Shaping a minibinder for a lecithin:retinol acyltransferase

A surface of aromatic rings and branched hydrocarbons poses an awkward chemical problem: there is plenty of grease to bury, but few polar groups to hold a partner in one orientation. This site on lecithin:retinol acyltransferase from Anaeroplasma is such a surface, a largely hydrophobic helix with neighbouring loops and a scattering of lysines.

The target sequence is: MPKWSLREAKMGDIIRVSIGKNMHHYGIYVSDSEVIQYGTGMDIFSKKEDVSIISTTIDDFINGKFLEVREYSVIEKLKKNSVAKTISLARARLGEAKYDILNNNCEHFVNECVFNKHESLEAEKYSENLKWFSVFLYKIWYKFIFNCLNIRGKIVT

The starting binder, with 68 residues and three helices, is: SRRRRRGRDEEEEEEDRALIELARRALDRARVARSGGEMMQITRTLINVFLRLIDNEELRDAMRDFLQ

All structures and binding effects here are computed predictions, not laboratory measurements. A script chooses the edits, and each mutant is built on and compared with the best design so far, called the template.

The binder's Arg64, in helix 3, just grazes the target's Trp132. Is it true that R64E would impair recognition? Not true: predicted recognition stays steady, and the template is unchanged. The glutamate packs against Trp132, and binder Phe66 gains contact with target Phe136, but these additions bring no evident advantage.

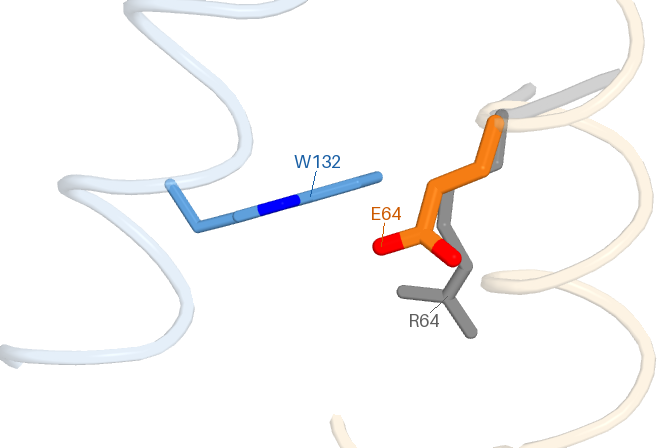
R64E beside target Trp132, with the old side chain in gray, the new one in orange and the target's residue in blue. Throughout, dashed lines are the polar contacts of just the one model drawn; the discussion ignores those that don't recur across predictions.

Arg34, in a binder loop, brushes the target's Phe144. Can R34I be regarded as beneficial for engagement? No, it is predicted to be highly detrimental. The mutant cannot be placed reliably on the target, and the arginine's faint contact does not explain so large a loss.

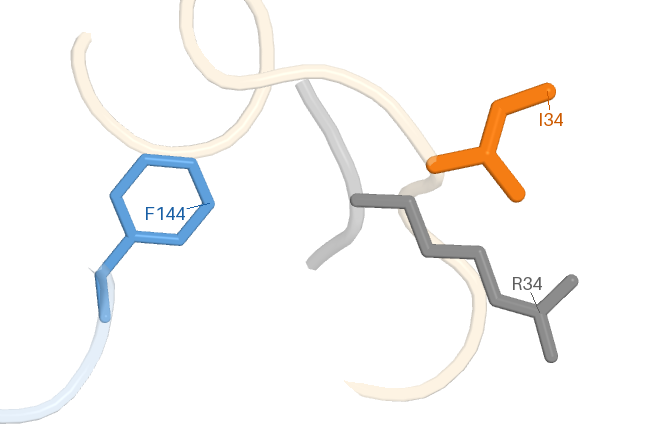
R34I near target Phe144, with the mutant laid onto the template's pose.

The binder's loop residue Ala33 rests on target Phe144, while Leu46 in its second helix skims target Phe133, Phe136 and Ile140. Phe66 in its third helix meets target Ile140 and forms a backbone hydrogen bond with Lys143. Does A33L+L46F+F66V make the binder less effective? Yes, far less effective in the prediction, with no convincing bound arrangement. Enlarging two side chains and shrinking another may upset the fit, though the blame cannot be divided.

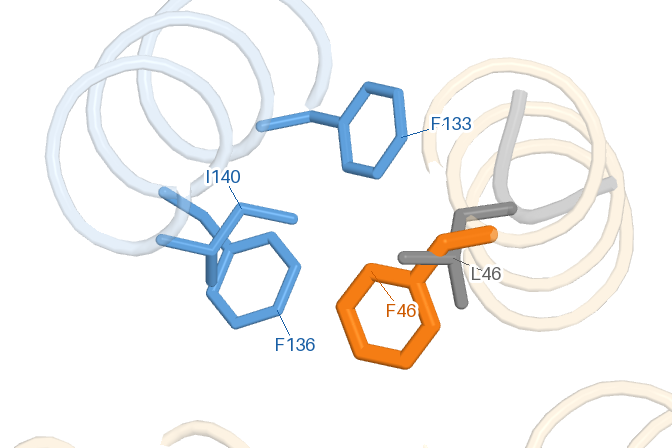
L46F with target Phe133, Phe136 and Ile140, the mutant laid onto the template's pose.

Ile54, in the loop after binder helix 2, touches target Tyr126, Asn129 and Leu130, with a backbone hydrogen bond to Asn129. Is I54P bad news for binding? No, good news: predicted binding rises, and this mutant becomes the template. Proline keeps the hydrogen bond and lies against target Lys21 and Tyr126. Nearby, binder Phe50 trades target Trp132 for Leu130, and binder Asp55 loses its hydrogen bond to target Asn22. Proline restricts the backbone, so it may hold this turn in a useful shape.

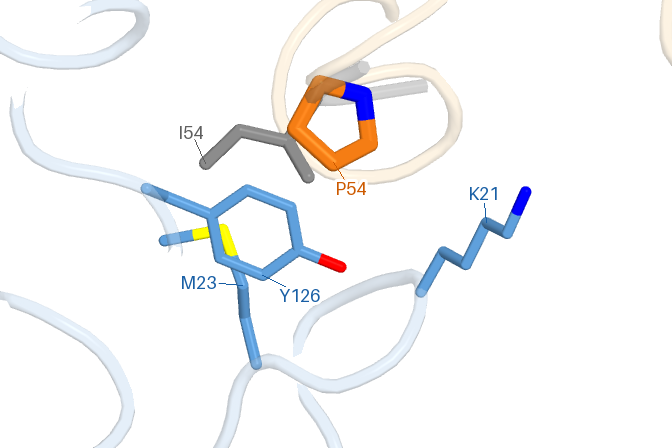
I54P with target Lys21, Met23 and Tyr126, the old binder laid onto the new pose.

Arg60, in binder helix 3, lies against the target's Trp132. Would R60L impair recognition? It would, according to the prediction. Leucine still meets Trp132, as binder Arg64 now does, but binder Leu46 leaves target Phe136. Hydrophobic contact alone seems insufficient here, perhaps because arginine's charge suits both the aromatic ring and nearby target Glu128.

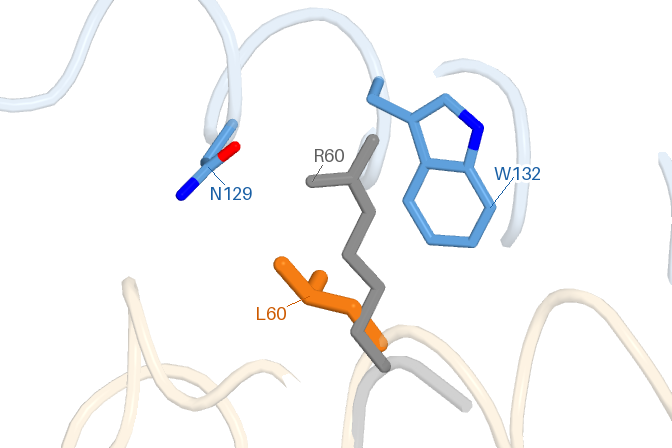
R60L beside target Asn129 and Trp132.

Leu51, in binder helix 2, contacts target Met23 and Ile44 and shares a backbone hydrogen bond with Lys21. Binder Arg60 touches target Trp132, and binder Met63 spans target Trp132, Phe133 and Phe136. Can L51I+R60Y+M63F be called beneficial? No, its computed effect is detrimental. On the target, isoleucine adds Ile19 but loses the backbone bond, tyrosine adds a hydrogen bond to Asn129, and phenylalanine keeps methionine's partners. The lost bond is a suspect, though this mutant cannot isolate it.

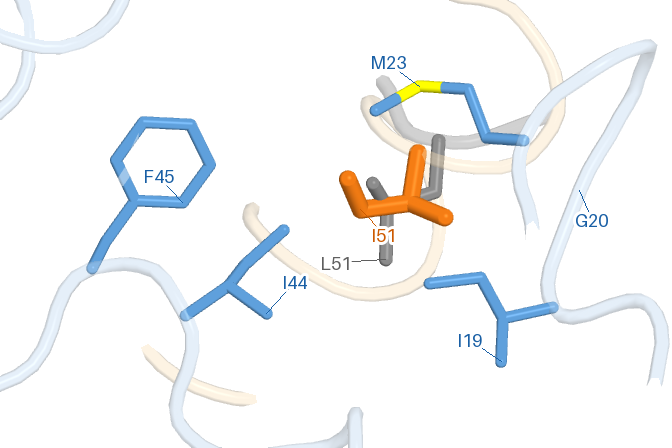
L51I among target Ile19, Gly20, Met23, Ile44 and Phe45.

Arg52, in binder helix 2, only just reaches the target's Gly20 and Lys21. Does R52L render the binder less effective? No, it is predicted to be more effective, and R52L joins I54P in the template. Leucine's contact is just as slight, so packing does not explain the gain. Removing a positive charge beside the target's lysine is a plausible reason.

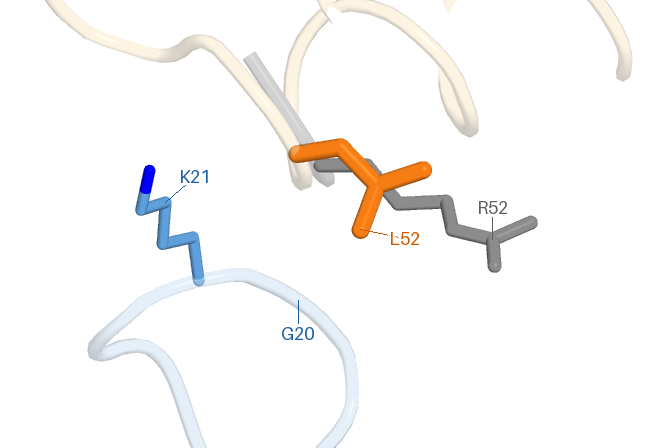
R52L next to target Gly20 and Lys21.

The binder's loop residue Ser35 brushes target Phe144, its Met39 in helix 2 nestles among target Ile140, Trp141 and Phe144, and its Arg60 meets target Trp132. Is S35L+M39L+R60V bad news? Yes, predicted binding suffers. Both leucines preserve the earlier contacts, whereas valine hardly reaches target Asn129 and Trp132. Given R60L, losing the arginine is a likely contributor.

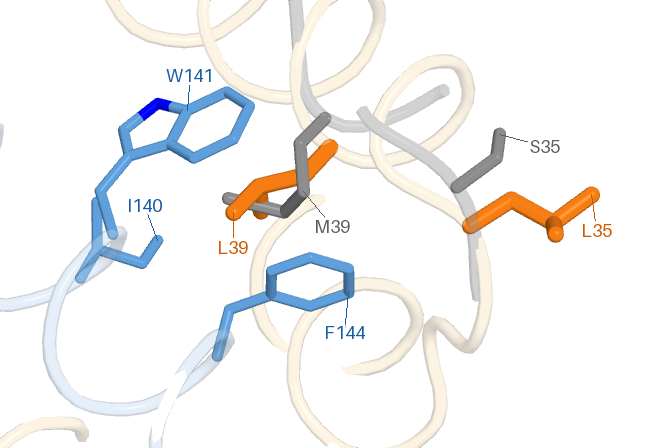
M39L and S35L near target Ile140, Trp141 and Phe144.

Binder Asp55, in the second loop, now leans on target Tyr126. In helix 3, Met63 covers the target's aromatic trio of Trp132, Phe133 and Phe136, and Leu67 meets target Phe136 and Lys139. Is it true that D55E+M63Q+L67F would impair recognition? True, and the predicted loss is large. Glutamate shifts to target Asn22 and Lys125, phenylalanine adds target Ile140, and binder Ile47 and Phe50 both lose target Phe45. Glutamine stays among the rings, where burying its polar amide may be costly.

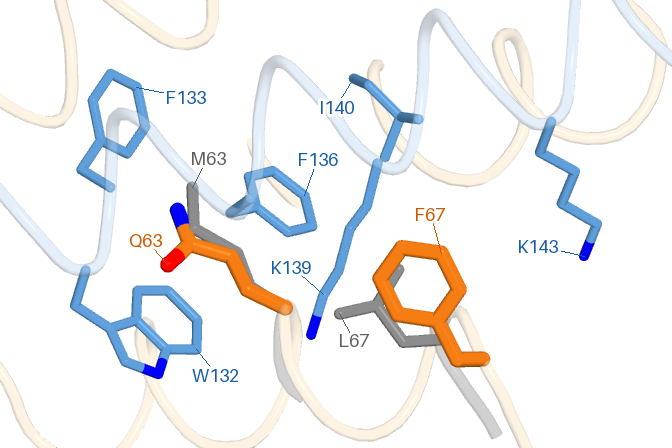
L67F and M63Q with target Trp132, Phe133, Phe136, Lys139 and Ile140, the old binder laid onto the new pose.

Arg31, in binder helix 1, has no consistent partner, binder Met63 sits on the aromatic trio, and binder Arg64 grazes target Trp132. Is R31I+M63K+R64Y beneficial for engagement? No, it is modelled as severely detrimental, and no dependable complex emerges. A charged lysine among hydrophobic rings is a reasonable suspect, although the other edits may contribute.

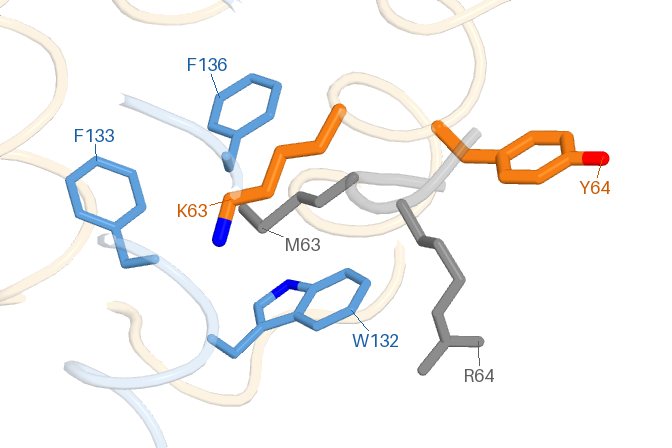
M63K and R64Y with target Trp132, Phe133 and Phe136.

Ala62, in binder helix 3, makes no lasting contact with the target. Does A62V make the binder less effective? No, it is predicted to be about equally effective, and the template stands. Valine finds no partner either. Binder Leu46 slips off target Phe136, which suggests that this contact matters little.

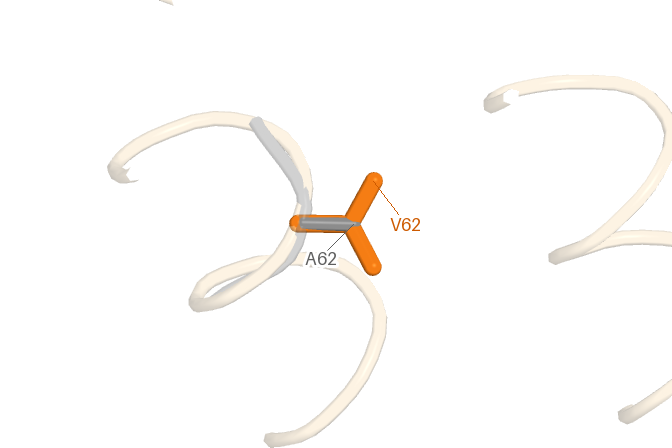
A62V, with no target residue close enough to draw.

Arg2, at the start of binder helix 1, also lies away from the interface. Is R2E bad news for binding? No, the prediction is neutral, and the edit is not kept. Glutamate stays out of contact too, which probably explains why reversing the charge is tolerated.

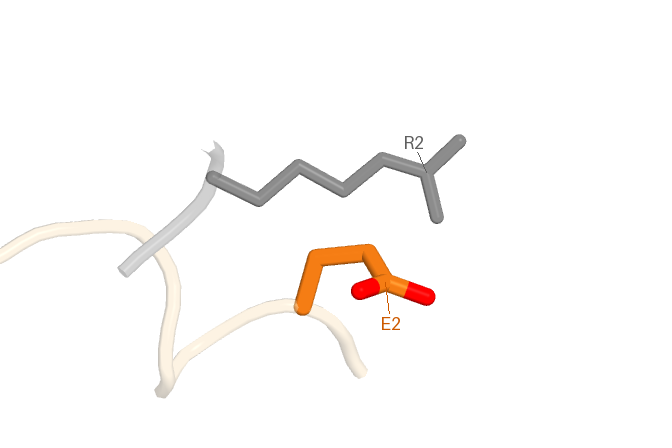
R2E, with the old binder laid onto the new pose and no target residue near enough to draw.

The binder's Asp55 rests against the target's Tyr126. Would D55L impair recognition? Yes, predicted recognition is impaired. Leucine keeps the tyrosine contact, but binder Leu51 loses target Ile44. Aspartate often stabilizes turns, so its value may lie in shaping the loop and positioning the adjoining helix.

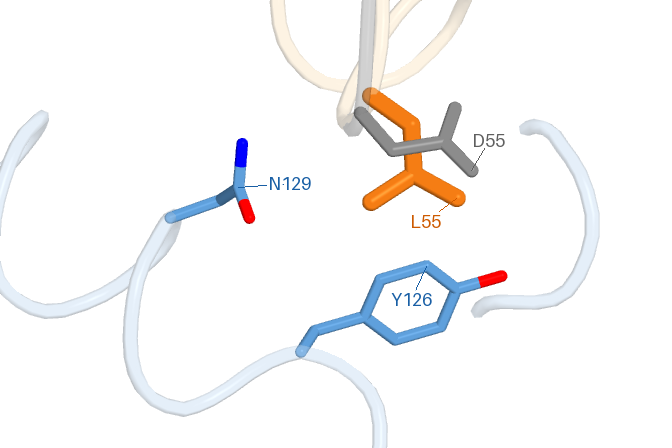
D55L beside target Tyr126 and Asn129.

Binder Arg64 still only skims target Trp132. Can R64E be regarded as beneficial now that the template carries I54P+R52L? No, it is again computed to be inconsequential and is set aside. Glutamate both packs against Trp132 and hydrogen bonds to it, while binder Leu27 loses target Phe136. An extra hydrogen bond need not mean a net gain.

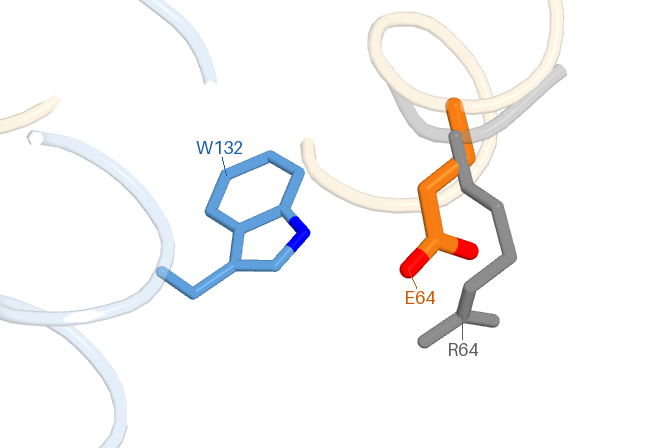
R64E next to target Trp132.

Binder Met63 lies across the target's Trp132, Phe133 and Phe136. Does M63F alone render the binder less effective? No, predicted binding is about the same, and methionine stays. Phenylalanine touches the same rings, suggesting that either large hydrophobic side chain will serve. This points suspicion for the L51I+R60Y+M63F result toward its other two edits.

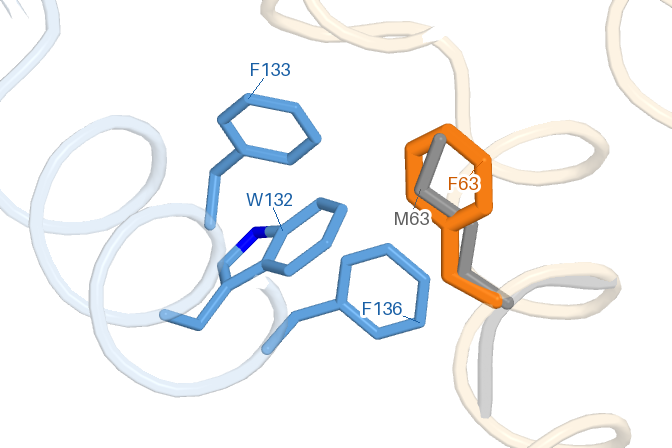
M63F against target Trp132, Phe133 and Phe136.

Along binder helix 2, Met39 contacts target Ile140, Trp141 and Phe144, Phe50 fits among target Phe45, Asn129, Leu130 and Phe133, and Leu52 brushes target Gly20 and Lys21. Is M39K+F50W+L52F bad news? Yes, predicted binding suffers badly, and no trustworthy bound structure appears. A charge in one greasy patch and an oversized ring in another could each do harm, but neither is tested alone.

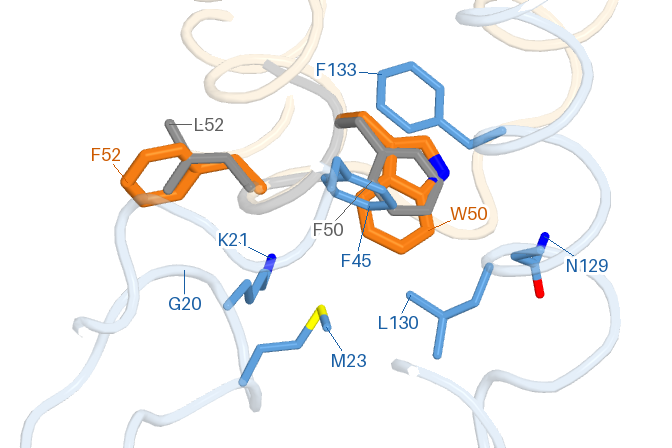
F50W and L52F with target Gly20, Lys21, Phe45, Leu130 and Phe133, the mutant laid onto the template's pose.

The binder's Leu27 in helix 1 meets target Phe136, its Ser35 grazes target Phe144, and its Met40 in helix 2 lies on target Trp141. Is it true that L27Y+S35G+M40Q would impair recognition? True, predicted recognition falls sharply. Tyrosine moves to target Ile140, which binder Phe66 gives up, while glycine and glutamine keep the old partners. Crowding by tyrosine, a looser loop and a polar group against tryptophan are all possible causes.

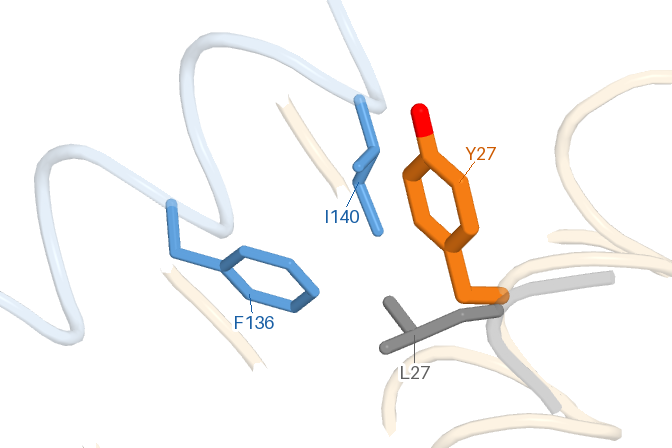
L27Y with target Phe136 and Ile140, the old binder laid onto the new pose.

Leu22, in binder helix 1, has no regular target contact, binder Leu52 brushes target Gly20 and Lys21, and binder Arg64 skims target Trp132. Can L22E+L52E+R64E be considered beneficial? Yes, it is predicted to be beneficial, and all three edits enter the template. The binder's Glu22 remains unpartnered, its Glu52 settles against target Gly20, and its Glu64 packs against and hydrogen bonds to target Trp132. Binder Arg60 also gains a salt bridge to target Glu128. Negative charge near target Lys21 may help, as the R52L result hints, but no single edit can take the credit.

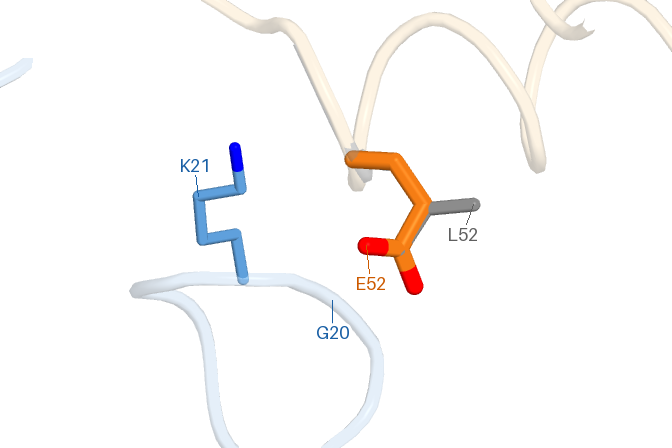
L52E beside target Gly20 and Lys21.

Binder Leu51 now touches target Ile19, Met23 and Ile44, and its backbone hydrogen bonds to that of target Lys21. Does L51I make the binder less effective? Yes, far less effective in the prediction, so leucine stays. Isoleucine contacts target Ile44 and Phe45, losing Ile19, Met23 and the backbone bond. That bond also vanishes in the other mutant containing L51I, so branching closer to the backbone probably hinders the approach of the target's loop.

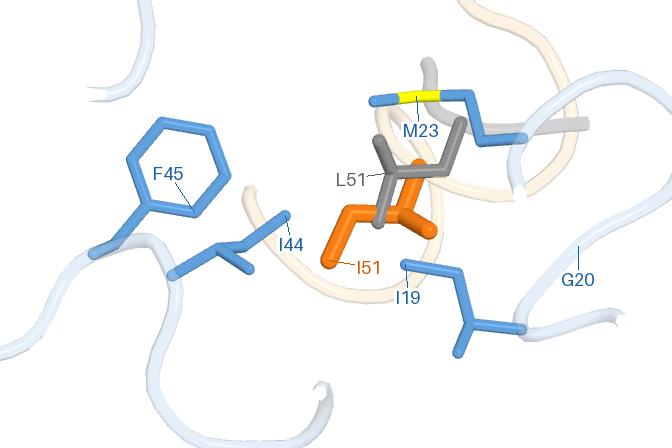
L51I with target Ile19, Gly20, Met23, Ile44 and Phe45.

The best design overall carries L22E+L52E+I54P+R64E. Its interface is modelled with confidence, and it is predicted to bind far better than the starting design.

Its sequence is: SRRRRRGRDEEEEEEDRALIEEARRALDRARVARSGGEMMQITRTLINVFLELPDNEELRDAMEDFLQ

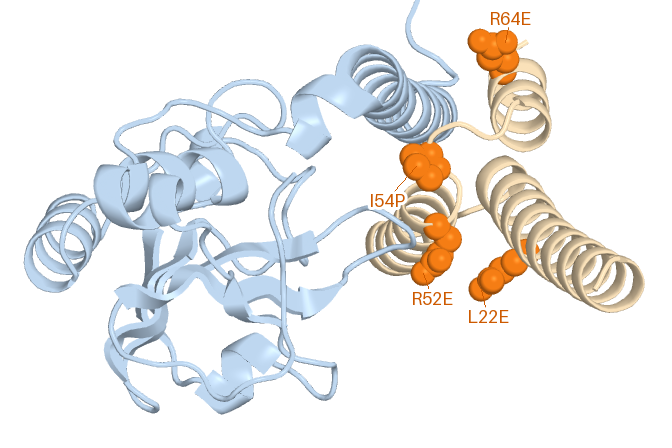
The whole final complex, with the target in pale blue, the binder in pale orange and side chains that differ from the start as orange spheres.

The predictions favor a binder that covers this target's hydrophobic face with two helices. In binder helix 2, Met39 and Met40 lie around target Trp141, Thr43 hydrogen bonds to it, and Ile47 and Phe50 bridge target Phe45 and Phe133. Binder position 51 favors leucine, with its backbone bond to target Lys21. In helix 3, position 63 accepts methionine or phenylalanine, while Phe66 and Leu67 extend the hydrophobic cover.

At the binder's rim, the predictions favor proline at 54, aspartate at 55 and arginine at 60, with leucine or glutamate instead of arginine at 52. Glutamate at 64 is tolerated but neutral alone. They argue against isoleucine at 51 or 34 and against leucine at 55 or 60. Less certainly, since the evidence comes from combined edits, they also discourage polar or charged side chains at 39, 40 and 63, and bulkier rings at 27, 46 and 50.